# Mutating a nanobody against a Lactobacillus integrase-family protein

The starting design was a 113-residue nanobody (VHH), modelled against a DDE-type integrase/transposase/recombinase from Lactobacillus, possibly a single domain of that protein. All structures and effects described here came from a structural model and, though plausible, have not been checked by experiment.

Target: VGKVADNLLQQHFDEERPYHVLHTDITEYALTNGKKVYISPVADEASLEIPACTASYSPDMELVLGMLDELETKLPAYSHPVIHSDQGSQYQSPTYQARLKEMELVQSMS

Starting nanobody: QVQLQESGGGLVQPGGSLRLSCAASGTTNPFILMGWYRQAPGKERELVASIISGLETDYAESVEGRFTISRDNVKNTLYLQMNSLKPEDTAMYYCRDIFFGSWGQGTQVTVSS

In silico complex, binder last:
């Protein structure tokens, strides 16, 4: 069982400052041919931009870690946003949480 | 708001080719999950091809080997190259941003002898 982070947002979804609050989840899409695709976007709450997004046929750690690698290349200098997610197992992983700490991001979970 | 504009449809003989284009405007977000759909008279709209950022393209069985979906991220444009066209390919073709749920207005493709 992974570690659940505090909910730092407490249902505040109206942040207007870019790159202060980010949201991420894993979204599942079923194609008409029966395949499922898993998409891990991260969105900036203020601008609704999606600075990073990865996709895979498997909802594994590489999906979310790859998204963080892309995000790292896009974050403004000296930015330390909160990144908010649900309590999915990928986000509770010590590997994910260590990567966030390396990036100086602050984790929040609902 | 994303706006999608298709072009490139027309009348073509069997065995011919057409290239459809879908220009996106009103967004700076990259294409994440895009597709081409078609609707023949009296039939339901069906997915023809899809392209997903970072993954291989996917096709309906009826068009595999004949159609190629592609994109140009600089021009913010989605393409459908249609080769070896058959009368059963006659339909209104729609571009869709599947991730955000937006539809284009459609472009007609008619394949007739």
């Amino acid at each position: 069982v992974g570690k659940v982070a505090d909910n730092l947002l407490q249902q505040h979804f109206d942040e207007e400052r870019p790159y202060h609050v980010l949201h991420t989840d894993i979204t599942e899409y079923a194609l008409t041919n029966g395949k499922k695709v898993y998409i891990s976007p991260v969105a900036d709450e203020a601008s609704l931009e999606i600075p990073a997004c990865t996709a895979s046929y498997s909802p594994d750690m590489e999906l979310v870690l790859g998204m963080l690698d892309e995000l790292e290349t896009k974050l403004p200098a000296y930015s330390h946003p909160v990144i908010h997610s649900d309590q999915g197992s990928q986000y509770q992983s010590p590997t994910y949480q260590a990567r966030l700490k390396e990036m100086e991001l602050v984790q929040s979970m609902s | 708001q994303v706006q999608l504009q298709e072009s490139g449809g027309g009348l073509v003989q069997p065995g011919g080719s057409l290239r459809l284009s879908c220009a996106a405007s009103g967004t700076t977000n990259p294409f994440i999950l895009m597709g081409w759909y078609r609707q023949a008279p009296g039939k339901e709209r069906e997915l023809v091809a899809s392209i997903i950022s970072g993954l291989e393209t996917d096709y309906a069985e009826s068009v595999e080997g004949r159609f190629t979906i592609s994109r140009d991220n600089v021009k913010n444009t989605l393409y459908l190259q249609m080769n070896s066209l058959k009368p059963e390919d006659t339909a209104m073709y729609y571009c869709r941003d599947i991730f955000f749920g937006s539809w284009g207005q459609g472009t007609q493709v008619t394949v007739s002898s």

Residues are numbered sequentially along each chain, without an antibody numbering scheme.

The nanobody lay across several target strands and their neighbouring loops. Its Ile32 and Leu33 (CDR1) and Ile98 and Phe99 (CDR3) covered a hydrophobic patch formed by target Tyr29, Ile39, Pro41 and Cys53. In CDR2, Ile52 met target Val37, Leu55 rested against target Ala55, Ser56 and Tyr57, and Asp58 formed a salt bridge with target Lys35. Binder Asn29 and Phe100 reached the target loop around Ile50.

Each step mutated the template, meaning the best design so far, and was judged against it.

## The Ile50 loop and the CDR2 contacts

Step 1 changed binder Phe100 to Arg in CDR3, where the ring had leaned against target Ile50. Predicted binding improved relative to the template, and the mutation was kept. Arg100 only grazed Ile50, while CDR1 traded some contacts for hydrogen bonds from binder Thr27 and Thr28 to target Glu49. The ring was evidently dispensable, and the gain may have come from this adjustment of CDR1.

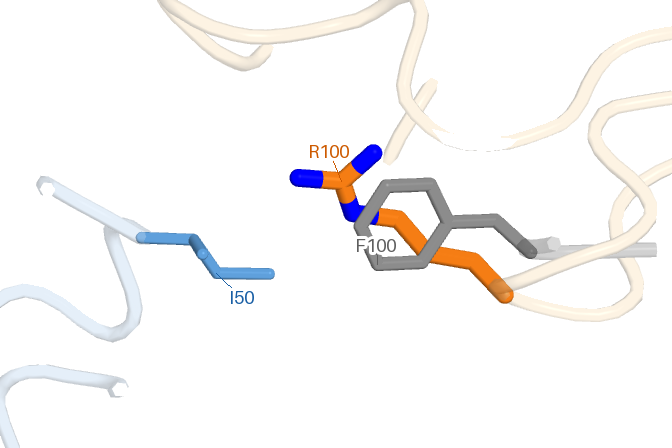
Phe100 to Arg beside target Ile50, with the old side chain gray, the new one orange and target residues blue. These views use one predicted model apiece and draw its polar contacts as dashes; the discussion ignores those that don't recur across predictions.

Step 2 combined Ile52 to Val and Leu55 to Val in CDR2. The isoleucine had touched target Tyr29 and Val37, and the leucine target Val37, Ala55 and Tyr57. Computed affinity fell sharply, so the template stayed. The pose shifted, Val55 lost its hold on the target, and Val52 moved against target Val37 and Ala55 through Tyr57. Shortening both side chains may have left too little bulk to seat the loop as before.

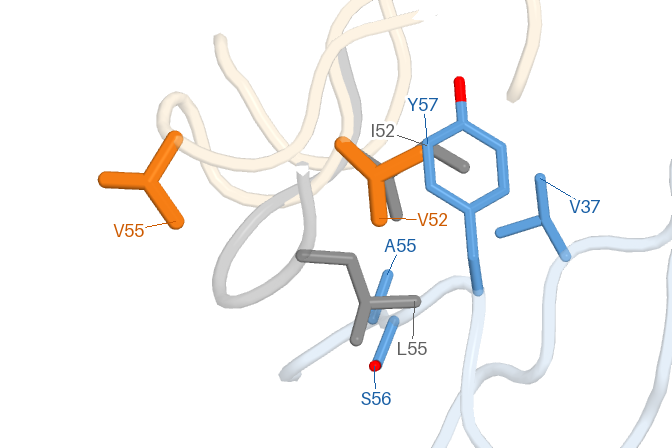
Ile52 to Val and Leu55 to Val near target Val37, Ala55, Ser56 and Tyr57, with the old binder laid onto the new pose.

Step 3 changed binder Asn29 to Phe, Glu56 to Asp and Thr57 to Ser. Asn29 had hydrogen-bonded to the backbone of target Ile50, Glu56 had brushed target Tyr57, and Thr57 had no lasting contact. This variant was predicted to be a weaker binder than the template and was dropped. Phe29 lay against target Glu49 and Ile50, but two CDR1 hydrogen bonds to Glu49 disappeared, and neither Asp56 nor Ser57 engaged the target. No single mutation could be blamed.

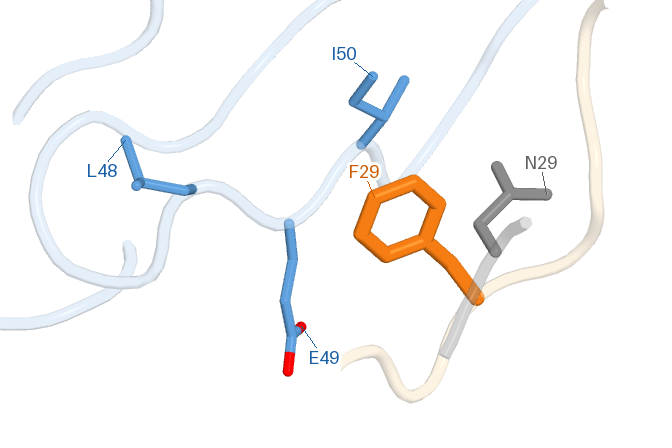
Asn29 to Phe beside target Leu48, Glu49 and Ile50.

Step 4 tested Ile52 to Val alone, at the binder position touching target Tyr29 and Val37. The result was modelled as a tighter binder and became the template. Val52 made only light contact with target Val37, Ile39 and Ala55, but binder Glu56 now settled against target Tyr57, and Phe99 against target Ile39. A smaller residue here perhaps let the surrounding surfaces close together. The comparison also implicated Leu55 to Val in the loss at step 2.

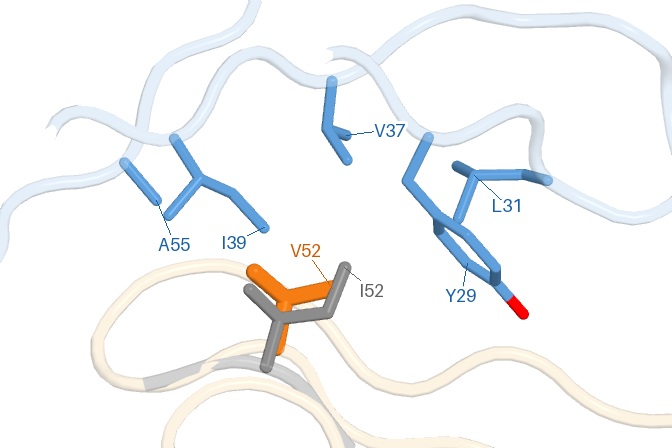
Ile52 to Val among target Tyr29, Leu31, Val37, Ile39 and Ala55.

Step 5 paired binder Thr28 to Gly with Val52 to Thr. Thr28 had hydrogen-bonded to target Glu49, and Val52 had sat lightly by target Val37, Ile39 and Ala55. Predicted binding weakened, and neither mutation was kept. The nanobody adopted a different pose, with Gly28 off the target and Thr52 against target Ala55 and Tyr57. Glycine removes a side chain and loosens a loop, which could have mattered, but the two effects were not separated.

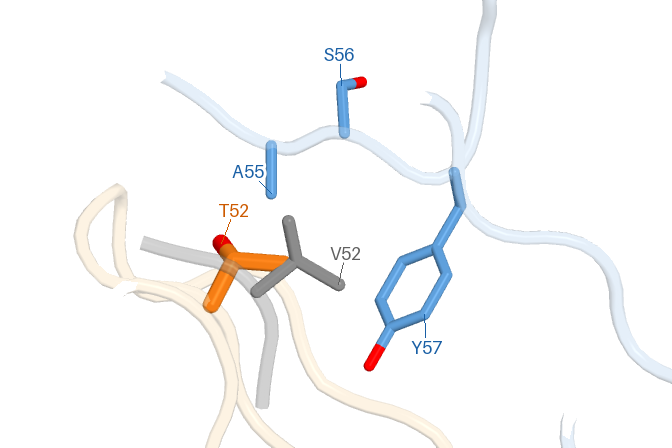
Val52 to Thr near target Ala55, Ser56 and Tyr57, with the old binder laid onto the new pose.

## The hydrophobic patch and its polar margins

Step 6 changed binder Phe99 to Glu, replacing the CDR3 ring that covered target Ile39 and Pro41. Modelled affinity dropped steeply, and the mutation was rejected. Glu99 reached only Pro41, and CDR1 lost hydrogen bonds to target Glu49 and Ile50. A carboxylate is costly to pull from water onto a nonpolar surface, and it probably could not replace the ring's broad face.

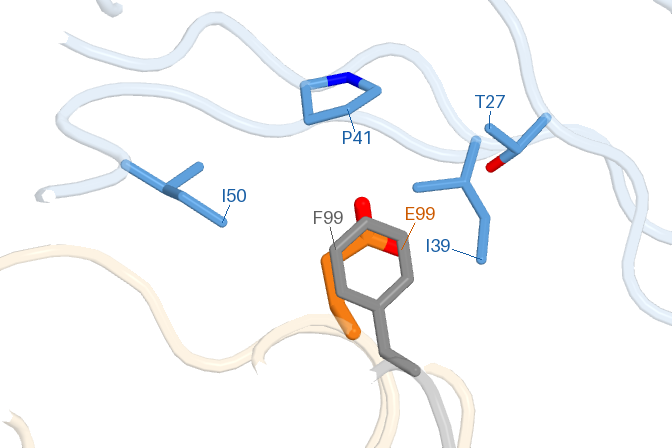
Phe99 to Glu near target Thr27, Ile39, Pro41 and Ile50.

Step 7 introduced Pro30 to Arg in CDR1 and Ser53 to Ile in CDR2. The proline had made no persistent contact, and the serine had just reached target Ala55. This variant was a stronger predicted binder, and both mutations were carried forward. Arg30 hydrogen-bonded to the backbone of target Ile50 and formed a salt bridge with Glu70 on a target helix, while Ile53 skimmed target Cys53 and Ala55. Binder Asp58 regained its bridge to target Lys35, although the CDR1 bonds to Glu49 were lost. The arginine's reach and charge offered an attractive explanation, but it was never tested alone.

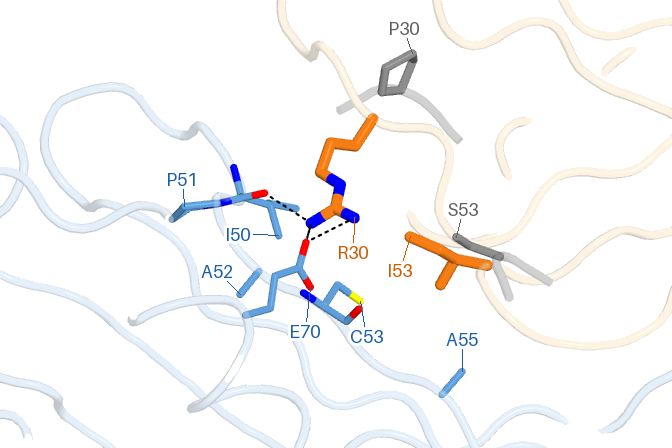
Pro30 to Arg and Ser53 to Ile with target Ile50, Pro51, Ala52, Cys53, Ala55 and Glu70.

Step 8 changed binder Val52 to Trp, at a position then resting on target Val37. The model predicted a much looser binder, and valine stayed. The indole touched target Leu31 as well as Val37, but binder Leu55 lost target Ser56 and Tyr57, and the Asp58 salt bridge broke. The large ring probably wedged CDR2 away from its other partners.

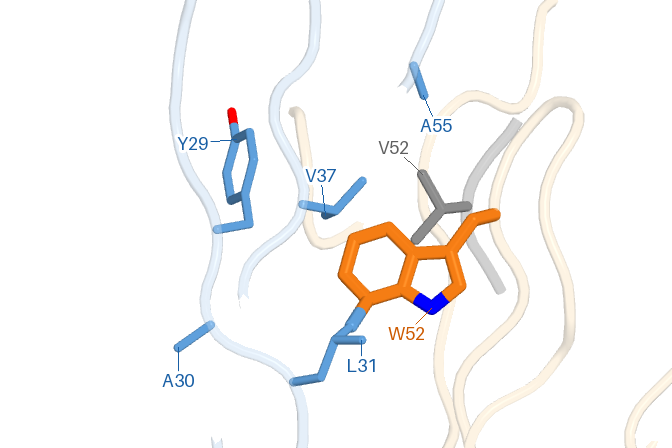
Val52 to Trp among target Tyr29, Ala30, Leu31, Val37 and Ala55.

Step 9 combined binder Ile32 to Lys with Asp58 to Gln. Ile32 had contacted target Ile39, Ile50 and Cys53. Asp58 had lain against target Leu31 and Thr32, hydrogen-bonded to the Thr32 backbone and side chain, and paired with Lys35. Predicted binding weakened greatly, so the pair was discarded. Lys32 kept Cys53 and bridged to target Glu70, whereas Gln58 made only a hydrogen bond to target Tyr57. A new salt bridge apparently could not repay the combined loss of nonpolar cover and a polar network.

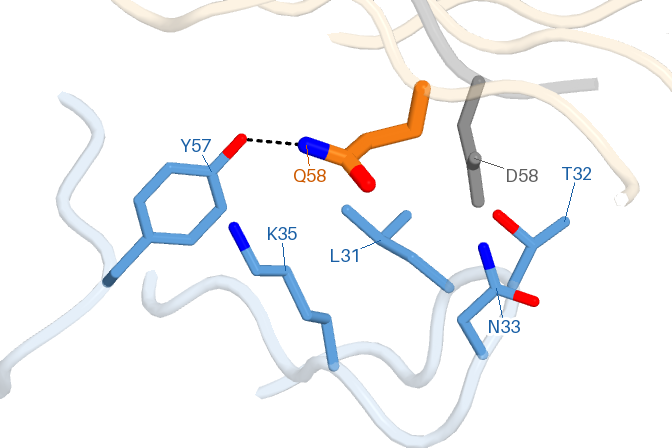
Asp58 to Gln near target Leu31, Thr32, Asn33, Lys35 and Tyr57.

Step 10 changed binder Ile98 to Trp, where CDR3 met target Tyr29. Computed affinity decreased, and the template was retained. Trp98 still touched Tyr29, and binder Ser50 gained a hydrogen bond to it. However, binder Ile32 lost target Ile39, Leu55 lost target Ser56, and the Asp58 salt bridge opened. The added bulk seemed to disturb the fit across the interface.

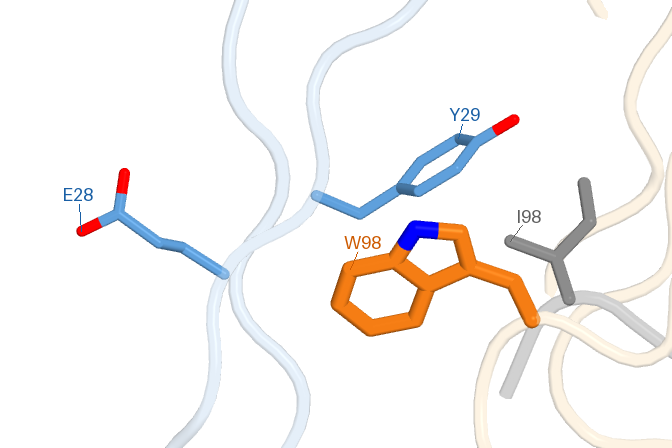
Ile98 to Trp beside target Glu28 and Tyr29.

## The rim and the central contacts

Step 11 changed binder Thr28 to Ile and Arg100 to Ser, residues that by now only brushed target Glu49 and Ile50, respectively. The variant was predicted to bind about as well as the template, which stayed in place. Neither new side chain held a contact, suggesting that both positions were peripheral in this design.

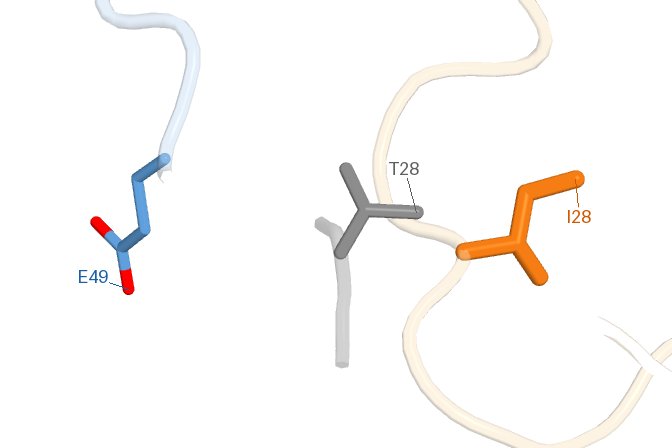
Thr28 to Ile beside target Glu49.

Step 12 evaluated binder Phe99 to Ile, again replacing the ring over target Ile39 and Pro41. The result was modelled as a far looser binder and was set aside. Ile99 touched target Tyr29 instead of those two residues. Together with the glutamate result, this suggested that hydrophobicity was not enough, and that the patch called for the reach and flat shape of phenylalanine.

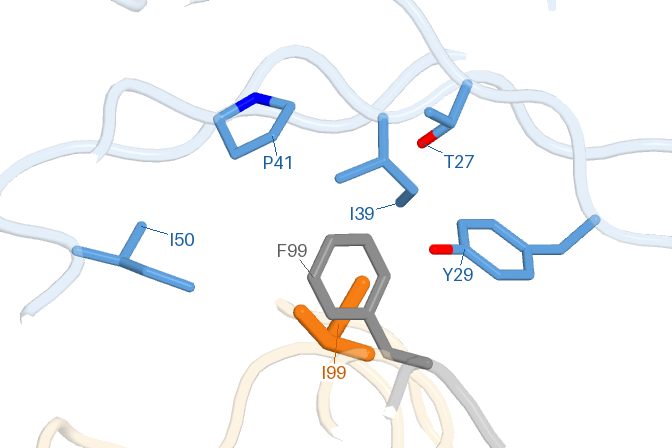
Phe99 to Ile among target Thr27, Tyr29, Ile39, Pro41 and Ile50.

Step 13 changed binder Asp58 to Tyr, at the centre of the network with target Leu31, Thr32 and Lys35. Predicted binding weakened, so aspartate remained. Tyr58 lay against target Leu31 and Asn33 and still hydrogen-bonded to Thr32, but lacked the backbone bond and the salt bridge. A short, charged side chain seemed better matched to this polar edge.

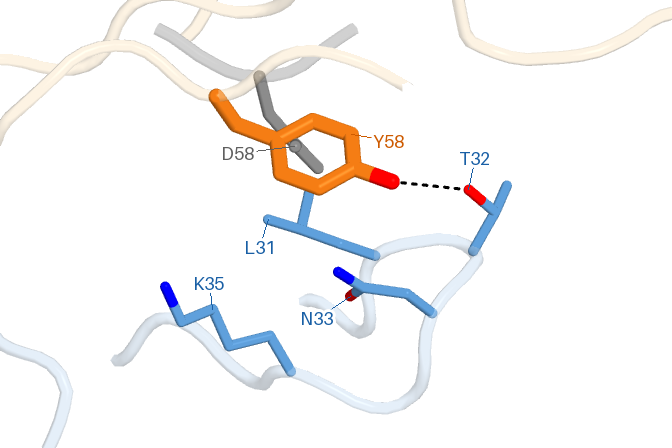
Asp58 to Tyr near target Leu31, Thr32, Asn33 and Lys35.

Step 14 combined binder Asn29 to Phe, Val52 to Thr and Glu56 to Asp. Asn29 no longer had a stable contact, Val52 rested on target Val37, and Glu56 grazed target Tyr57. Computed affinity was far lower, and the variant was dropped. The model could not place it reliably, leaving no contacts to explain the loss.

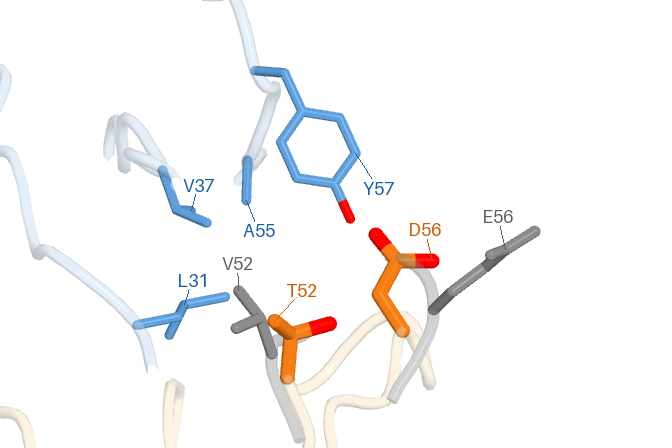
Val52 to Thr and Glu56 to Asp near target Leu31, Val37, Ala55 and Tyr57, with the variant laid onto the earlier design's pose.

Step 15 paired binder Asp58 to Trp with Phe99 to His. These residues had held target Leu31, Thr32 and Lys35, and target Ile39 and Pro41, respectively. The variant was predicted to be a much weaker binder and was not kept. Again no trustworthy pose emerged. Both positions had been sensitive on their own, so altering them together plausibly removed two anchors.

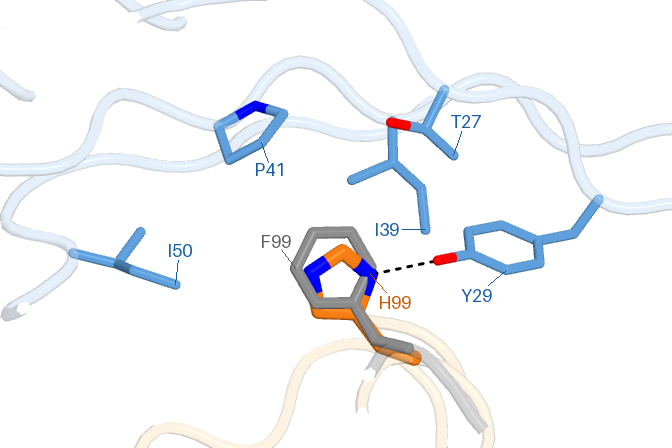
Phe99 to His with target Thr27, Tyr29, Ile39, Pro41 and Ile50.

## Side-chain shape in CDR1 and CDR2

Step 16 shortened binder Ile32 to Val, where it touched target Ile39, Ile50 and Cys53. The result was modelled as roughly as tight a binder as the template, which was retained. Val32 kept Ile39 and Cys53 but not Ile50. New contacts from binder Ser50 and Val52 to target Tyr29 may have offset losses elsewhere, including the Asp58 salt bridge.

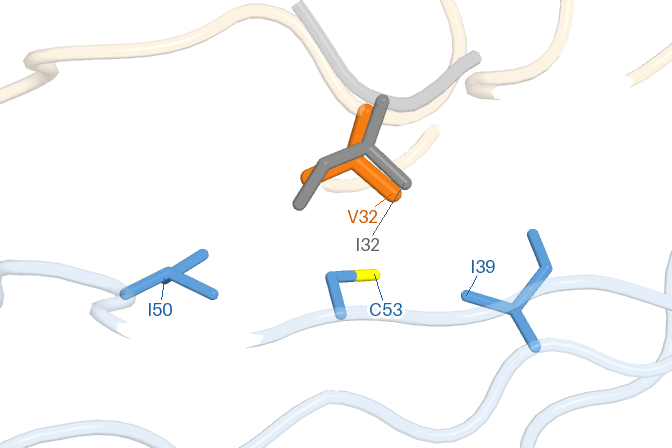
Ile32 to Val among target Ile39, Ile50 and Cys53.

Step 17 combined binder Asn29 to Phe, Val52 to Thr and Thr57 to Pro. Of the old residues, only Val52 had a consistent partner, target Val37. Predicted binding improved, and all three mutations were kept. Thr52 lightly touched target Val37, Ile39 and Ala55, Phe29 and Pro57 stayed clear of the target, and binder Thr28 gained contact with target Leu48. These contacts explained little. Step 14 had shared two of the mutations, so the difference lay in adding Pro57, keeping Glu56, or both. Proline may have stiffened CDR2 in a useful shape.

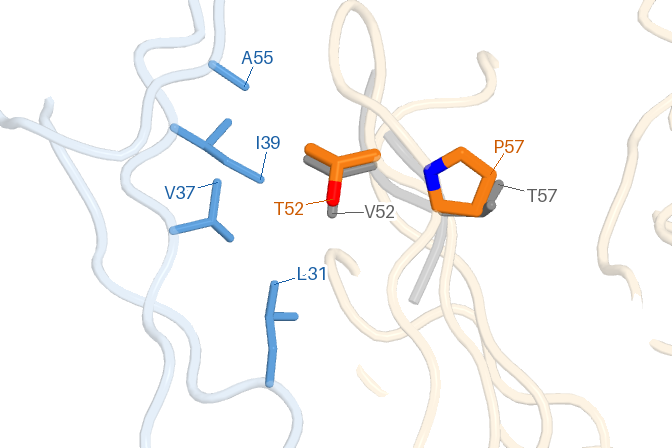
Val52 to Thr and Thr57 to Pro, shown with target Leu31, Val37, Ile39 and Ala55.

## What the target favored

The design from step 17 was the best overall, with a confidently modelled interface and far better predicted binding than the start. It carried Phe29, Arg30, Thr52, Ile53, Pro57 and Arg100.

Final nanobody: QVQLQESGGGLVQPGGSLRLSCAASGTTFRFILMGWYRQAPGKERELVASITIGLEPDYAESVEGRFTISRDNVKNTLYLQMNSLKPEDTAMYYCRDIFRGSWGQGTQVTVSS

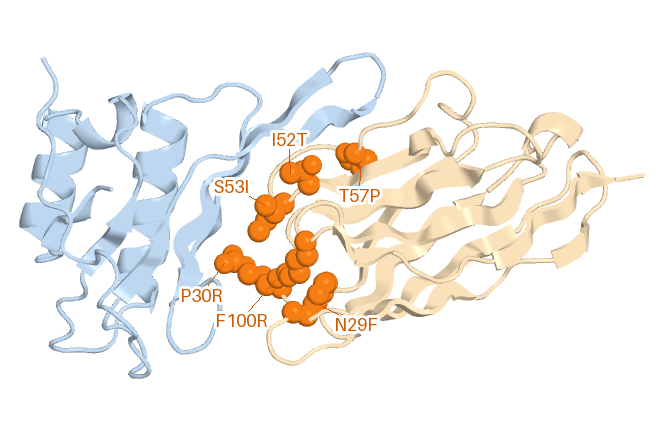
The final complex, with the target pale blue, the binder pale orange and side chains that differ from the start as orange spheres.

The predictions favored a nonpolar centre over target Tyr29, Ile39, Pro41, Ile50 and Cys53. On the binder, this meant phenylalanine at 99, isoleucine rather than tryptophan at 98, isoleucine or valine at 32, and the never-varied Leu33. In CDR2, they favored a small residue at 52 (valine, or threonine in the final combination) and leucine at 55 to reach target Ala55 through Tyr57.

At the margins, they favored binder Asp58 facing target Thr32 and Lys35 and, as part of a paired mutation, Arg30 facing target Glu70, despite the like charge of target Lys74 nearby. Binder positions 28 and 100 appeared tolerant once Arg30 and Ile53 were present. The model argued against tryptophan at 52 or 98, shortening Leu55, and replacing Asp58 or Phe99. Glu56 to Asp also deserved caution, having appeared only in combinations predicted to bind less well.